A nanobody against bacterial ApaG

The starting design is a 113-residue nanobody modelled against one face of a β-sheet, and its bordering loops, on the bacterial Co2+/Mg2+ efflux protein ApaG. All structures here, and all gains, losses and ties, are estimated by computation rather than measured.

Target: MSVKNNNISIKVISHFVKSRSSPENSIFLFSYDVKIKNNGDSEVQLLSRYWHIQDGDGNVEEVRGPGVIGLQPLIKPRMTFEYSSFCPLKTPLGIMSGSYQMKLKSEETFDAPIPAFSLHATEHID

Starting nanobody: QVQLQESGGGLVQPGGSLRLSCAASGTDSSLDGMGWYRQAPGKERELVASISFGDITNYAESVEGRFTISRDNVKNTLYLQMNSLKPEDTAMYYCRDELTDSWGQGTQVTVSS

Predicted structure:
Amino acid sequence: MSVKNNNISIKVISHFVKSRSSPENSIFLFSYDVKIKNNGDSEVQLLSRYWHIQDGDGNVEEVRGPGVIGLQPLIKPRMTFEYSSFCPLKTPLGIMSGSYQMKLKSEETFDAPIPAFSLHATEHID
Amino acid sequence: QVQLQESGGGLVQPGGSLRLSCAASGTDSSLDGMGWYRQAPGKERELVASISFGDITNYAESVEGRFTISRDNVKNTLYLQMNSLKPEDTAMYYCRDELTDSWGQGTQVTVSS
Repeated sequence: MSVKNNNISIKVISHFVKSRSSPENSIFLFSYDVKIKNNGDSEVQLLSRYWHIQDGDGNVEEVRGPGVIGLQPLIKPRMTFEYSSFCPLKTPLGIMSGSYQMKLKSEETFDAPIPAFSLHATEHID
Repeated sequence: QVQLQESGGGLVQPGGSLRLSCAASGTDSSLDGMGWYRQAPGKERELVASISFGDITNYAESVEGRFTISRDNVKNTLYLQMNSLKPEDTAMYYCRDELTDSWGQGTQVTVSS
């Protein structure tokens, strides 16, 4: 039986990458930094990812794939795995959410939910 | 359009060190998210190390503790310091701009006694 997030804490911080964005061509690039903390007593392995990505026009893209950044990290008890990646949008605003599929030593799998977070382009002039 | 050029490869004995460089050029070039990959003969290209916009680094398990990725945003250059080299590190090494999926031409690293 699956247990909700199984003592996995996930925090995500996003950034607008102005230098790689082209608003005139409807390209708004964001990066996101993910921290995955294993608060449990047993190691877990990150097997796969799922992302639900909604842009400011309401268009949805879903991404599924093995691992993250080409890795399936083994996260020891009380340790944090940290990585970052990119998300291009056609709008200056969006929302991402998703889950990671994790594997316990028992070979049981569970999904660790990723709390929804905003993607927000910064267009300030000072 | 980003252009990437690797250098610093060569022949080295086991236990030796090399430092690879990747010079980035072109309009809008930056080192916001970069990676080093390698491909040994008969194998798929694999991630070796990555560095993010916020200086978060990740390493393949096989190289952790031995390799260090870094960047110099003034020189617009990505580095891979490779210590304690082993024969299984023999491969063509490529730098990649993760955003544009742009690759360099590669630099050969050969570790043999």

Numbering runs sequentially along each chain, not by an antibody scheme, and residues are the nanobody's unless marked as the target's. In CDR2, Ser52, Ile56 and Asn58 lie along the target strand from Glu82 to Ser84, while framework Leu47 rests on target Leu71. Ser30 in CDR1 and Asp97 and Leu99 in CDR3 gather around target Arg20, in a loop. Each design is made from, and compared with, the best so far, called the template.

The first design puts arginine in place of Glu98, a CDR3 residue that only grazes target Phe86. It is far superior by the score and becomes the template. Arg98 hydrogen-bonds to the backbone of target Ser84, probably because its long side chain can reach the strand and donate a bond where glutamate cannot.

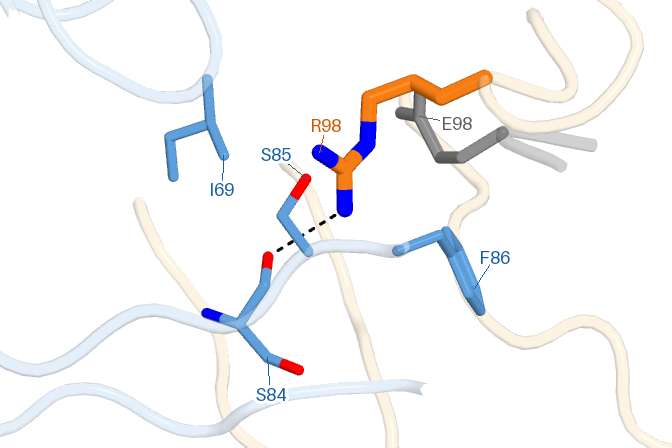
Arginine in place of Glu98 near target Ser84 and Phe86, with the old side chain gray, the new one orange and target residues blue. The close-ups each come from a single predicted structure, whose polar contacts are dashed; the text follows the consensus of the predictions, so the two can differ.

Next comes isoleucine in place of Asp97, which forms a salt bridge with target Arg20. The mutation is computed to be strongly unfavorable, and the template stays. The model cannot place this nanobody reliably, which suggests that the charge pair helps anchor CDR3.

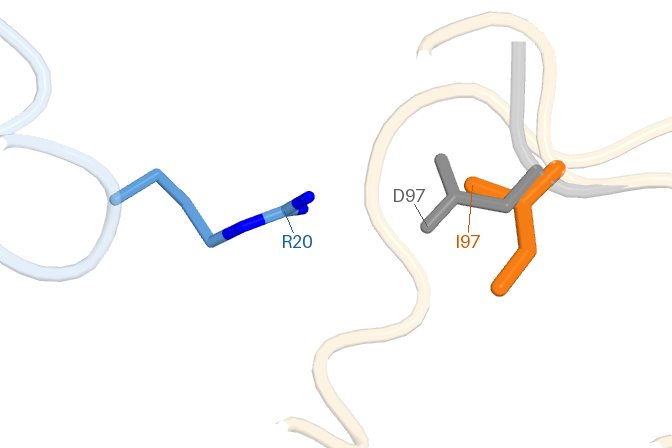
Isoleucine in place of Asp97 beside target Arg20.

One design combines three CDR2 mutations: leucine in place of Ser50, leucine in place of Phe53 and serine in place of Gly54. Ser50 brushes target Ile69, Phe53 lies against target Val17, Ser31 and Phe86, and Gly54 has no lasting contact. The result is more likely to bind, by the model, and all three are carried forward. Leu50 packs against target Ile69, Leu53 retains only target Val17, and Ser54 hydrogen-bonds to target Asp33. Asp32 in CDR1 also gains a hydrogen bond to target Ser19. Both the nonpolar pairing and the new bonds could help, but no single mutation can be credited.

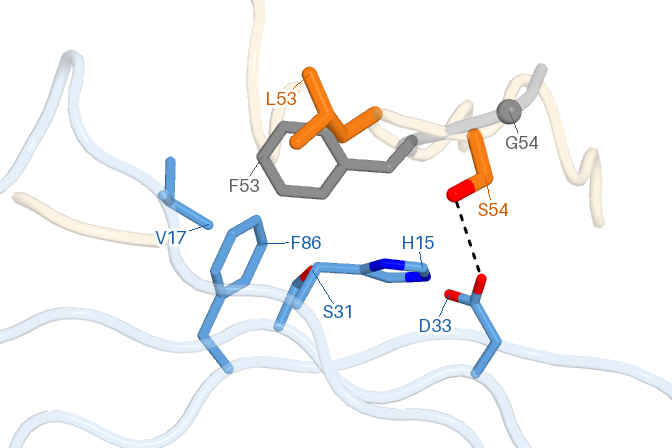
Leucine in place of Phe53 and serine in place of Gly54, with target Val17, Ser31, Asp33 and Phe86.

Glycine in place of Ile56 removes a side chain that covers target Asp33, Glu82 and Tyr83. This design is inferior by the score. Gly56 holds no steady contact, and the hydrogen bonds from Asp32 and Ser54 disappear. The isoleucine seems to supply packing and to steady its neighbors.

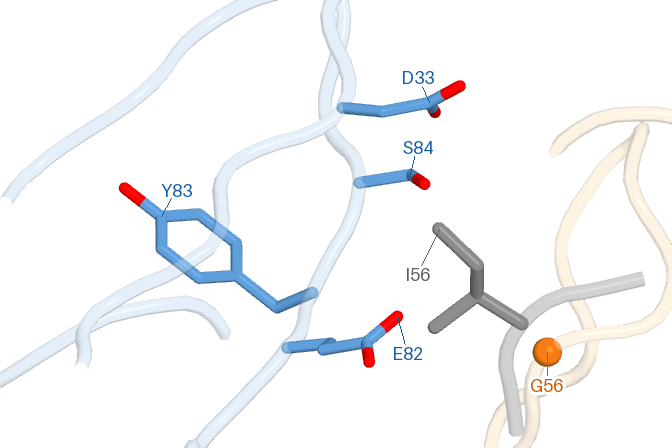
Glycine in place of Ile56 near target Asp33, Glu82 and Tyr83.

Another design has valine in place of Ser52, which by now only skims target Ser84. By the model, it is much less likely to bind. Val52 does pack against that serine, while Asp32 trades its bond to target Ser19 for contact with target Phe86. A branched, nonpolar group may crowd this polar spot, so added contact need not mean a better fit.

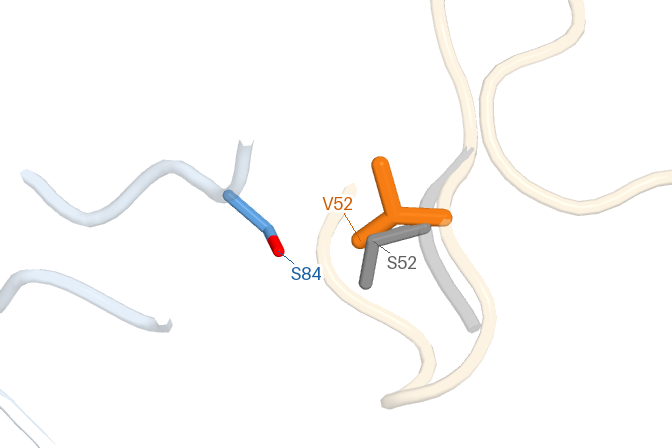
Valine in place of Ser52 beside target Ser84.

Histidine is tried in place of Arg98, which in the current template hydrogen-bonds to target Ser85. The change is computed to be unfavorable. His98 makes no persistent contact, and Asp32 lets go of target Ser19. Histidine is probably too short to reach the strand.

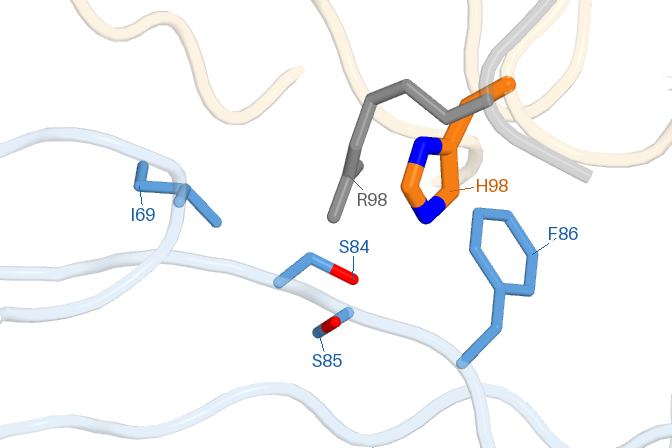
Histidine in place of Arg98 near target Ser84, Ser85 and Phe86.

Tryptophan in place of Asp97 changes the salt-bridge partner of target Arg20 to an aromatic residue. By the score, the design is inferior. Trp97 packs against the arginine, and the Asp32 bond to target Ser19 is lost. An aromatic ring can stack on a cation, which may be why it fares less badly than isoleucine, but it apparently falls short of a negative charge.

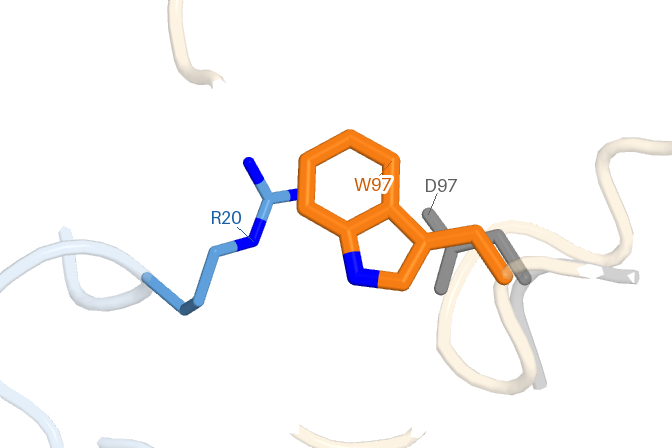
Tryptophan in place of Asp97 beside target Arg20.

With arginine in place of Ser52, a long charged side chain replaces the light touch on target Ser84. This is computed to be highly unfavorable. Arg52 hydrogen-bonds to target Ser84 and packs against it and target Phe86, and Asp28 gains a salt bridge to target Arg20. However, the hydrogen bonds from Asp32 and Ser54 are gone. As with valine, extra bulk here appears to disturb the surrounding fit.

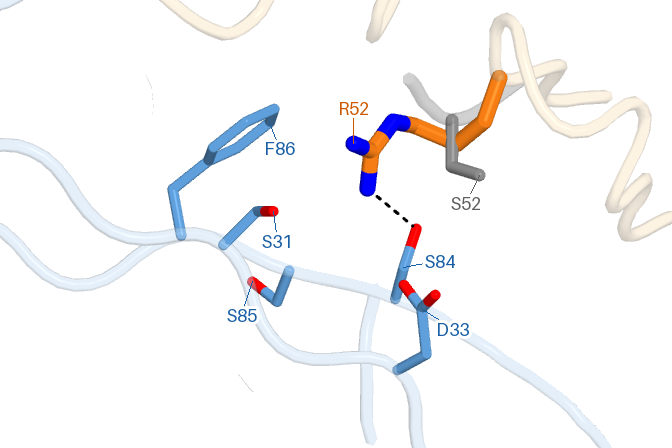
Arginine in place of Ser52 among target Ser31, Asp33, Ser84 and Phe86.

The next design has serine in place of Asp32, threonine in place of Ser52 and glycine in place of Asp97. Asp32 bonds to target Ser19 and, through its backbone, to target Arg20; Ser52 skims target Ser84; and Asp97 pairs with target Arg20. The combination is far inferior by the score and has no dependable modelled position. Removing both acids near the arginine is a plausible cause, as is branching at position 52.

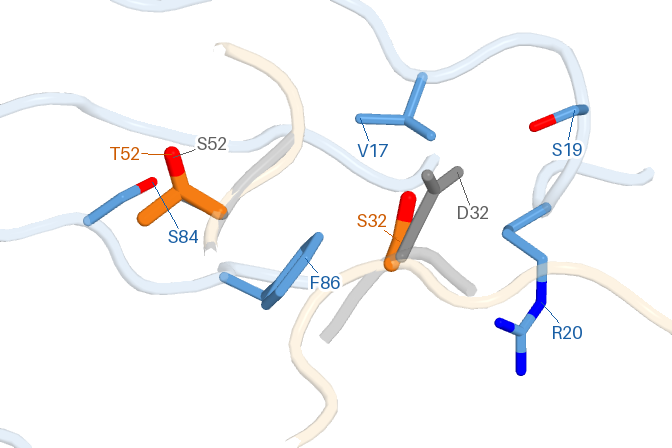
Serine in place of Asp32 and threonine in place of Ser52, laid onto the template's pose near target Ser19, Arg20 and Ser84.

Phenylalanine goes in place of Leu50, which packs against target Ile69. The design is less likely to bind, by the model. Phe50 makes only glancing contact with target Ile69 and Ser84, and Leu99 loses a contact it had acquired with target Phe86. A rigid ring may fit here less well than leucine.

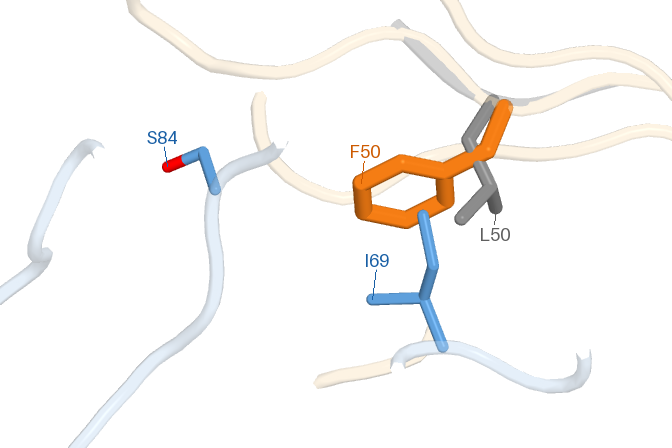
Phenylalanine in place of Leu50 near target Ile69 and Ser84.

In CDR1, phenylalanine is put in place of Gly33, which hardly reaches target Phe86. The mutation is computed to be favorable and joins the template. Phe33 lies across target Ser31, Ser84, Ser85 and Phe86, probably filling open space above the small serines and next to the aromatic ring. Arg98 now packs against target Phe86 too. Asp32 leaves target Ser19 and takes over the salt bridge to target Arg20 from Asp97.

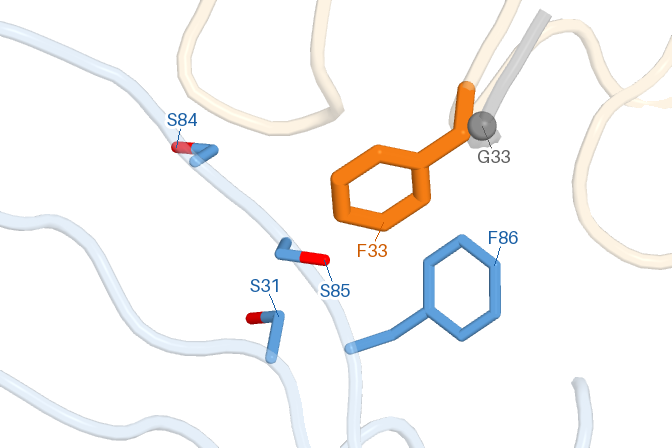
Phenylalanine in place of Gly33, with target Ser31, Ser84, Ser85 and Phe86.

Tryptophan in place of Asn58 alters a CDR2 residue that touches target Ile69 and hydrogen-bonds to the backbone of target Glu82. The model rates this design much less likely to bind. Trp58 rests on target Leu71 and Phe81 instead, and Arg98 loses target Phe86. The new hydrophobic contact seems a poor exchange for a bond to the strand.

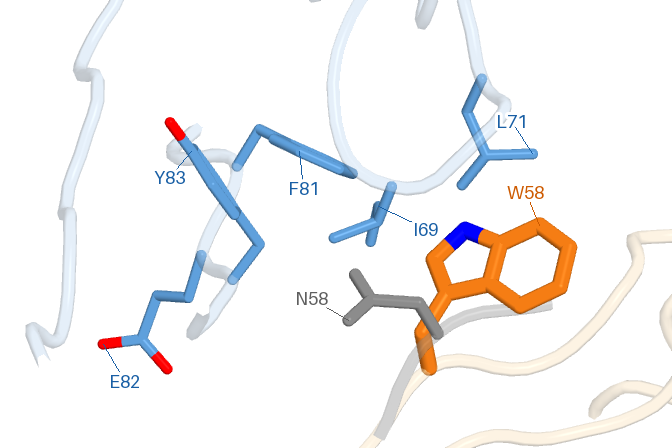
Tryptophan in place of Asn58 among target Ile69, Leu71, Phe81 and Glu82.

Glycine in place of Asp32 removes the current partner of target Arg20. The design is about level by the score, so the template is kept. Gly32 has no stable contact, but Asp97 resumes the salt bridge, which may compensate. Phe33 gives up target Ser84 and Ser85 for target Leu29, and Asn58 picks up target Tyr83.

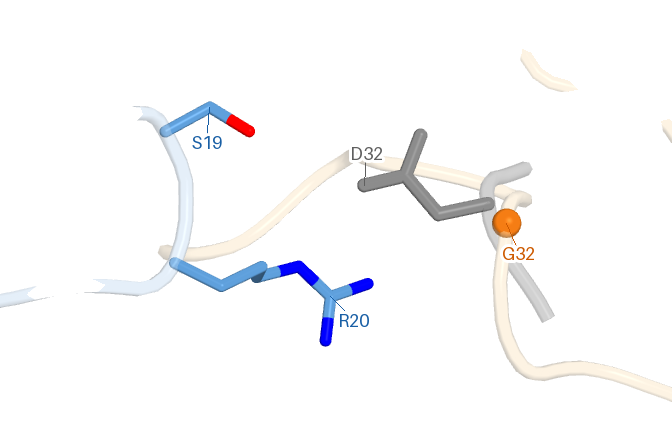
Glycine in place of Asp32 near target Ser19 and Arg20.

A further design carries glycine in place of Ser52, tyrosine in place of Asn58 and lysine in place of Leu99. The old residues respectively graze target Ser84, hold target Ile69 and Glu82, and pack against target Arg20, Leu29 and Phe86. The set is computed to be very unfavorable, and no trustworthy complex emerges. Tyrosine may lose the backbone bond and lysine may repel the arginine, but their effects cannot be separated.

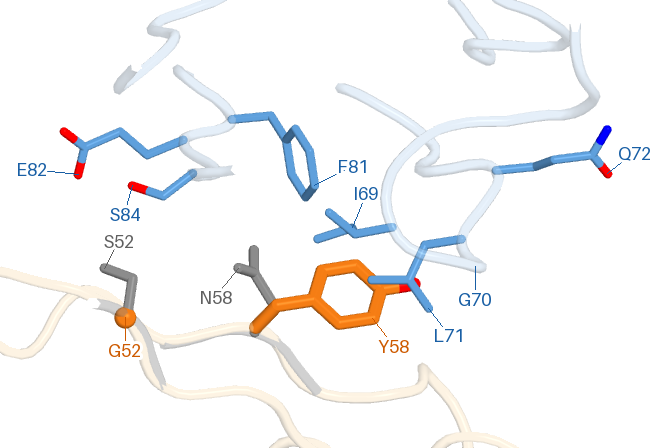
Tyrosine in place of Asn58 and glycine in place of Ser52, laid onto the template's pose near target Ile69, Glu82 and Ser84.

Tyrosine in place of Phe33, proline in place of Ile56 and lysine in place of Arg98 come together. Phe33 covers target Ser31 and Ser84 through Phe86, Ile56 covers target Asp33, Glu82 and Tyr83, and Arg98 leans on target Phe86. This design is far less likely to bind, by the model, and its placement is uncertain. Proline could distort CDR2, though there are no reliable contacts to show which mutation matters.

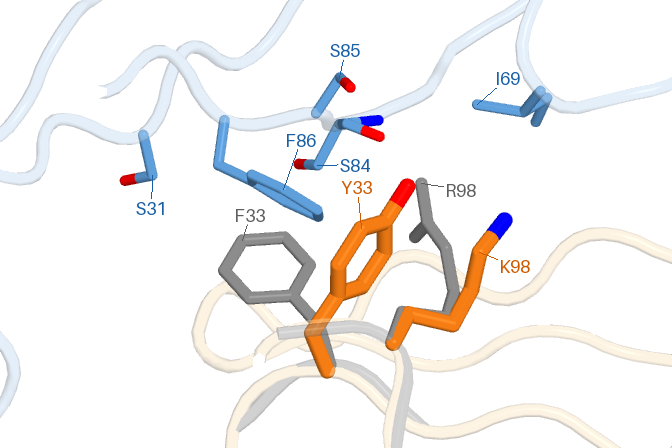
Tyrosine in place of Phe33 and lysine in place of Arg98, laid onto the template's pose near target Ser31, Ser84, Ser85 and Phe86.

Another combination has tryptophan in place of Ser30, asparagine in place of Ser52 and glutamine in place of Leu99. The serines lightly touch target Arg20 and Ser84 respectively, and the leucine packs against target Arg20, Leu29 and Phe86. By the score it is greatly inferior, again without a credible docked structure. Crowding at position 52 or lost nonpolar packing at 99 might contribute.

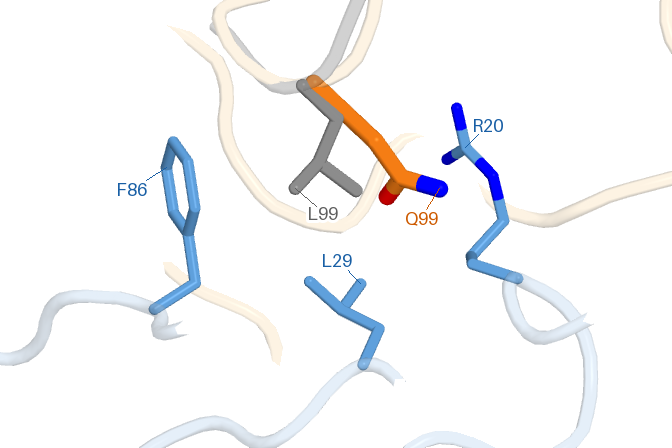
Glutamine in place of Leu99, laid onto the template's pose near target Arg20, Leu29 and Phe86.

The best design overall is the template carrying Phe33, Leu50, Leu53, Ser54 and Arg98. It is far superior to the start by the score, and its interface is predicted with confidence.

Final nanobody: QVQLQESGGGLVQPGGSLRLSCAASGTDSSLDFMGWYRQAPGKERELVALISLSDITNYAESVEGRFTISRDNVKNTLYLQMNSLKPEDTAMYYCRDRLTDSWGQGTQVTVSS

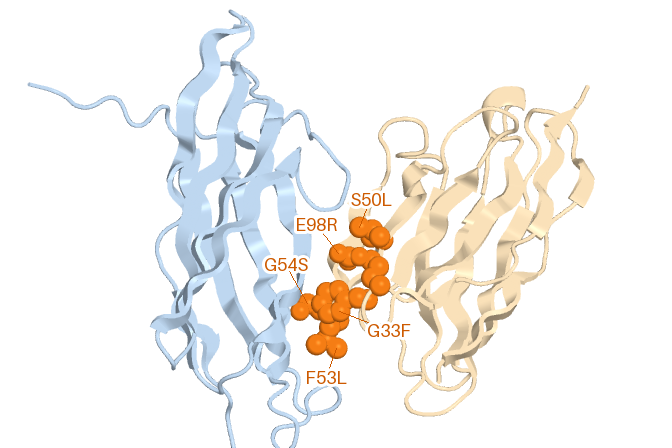
The final complex, with ApaG pale blue, the nanobody pale orange and the side chains that differ from the start as orange spheres.

The predictions favor covering the target's sheet around Ser84 and Phe86 with phenylalanine at nanobody position 33, flanked by arginine at 98 and leucine at 99. They favor an acid within reach of target Arg20, from position 32 or 97. In CDR2, they favor aliphatic side chains at 50 and 56, for target Ile69 and the patch around target Tyr83, and asparagine at 58 for the backbone of target Glu82. Leu53 on target Val17 and Ser54 on target Asp33 suit the model, though they are supported only as part of a group. Position 52 is best left as serine. The changes to avoid are added bulk at 52, large rings at 50 or 58, glycine at 56, and leaving target Arg20 without a negative partner.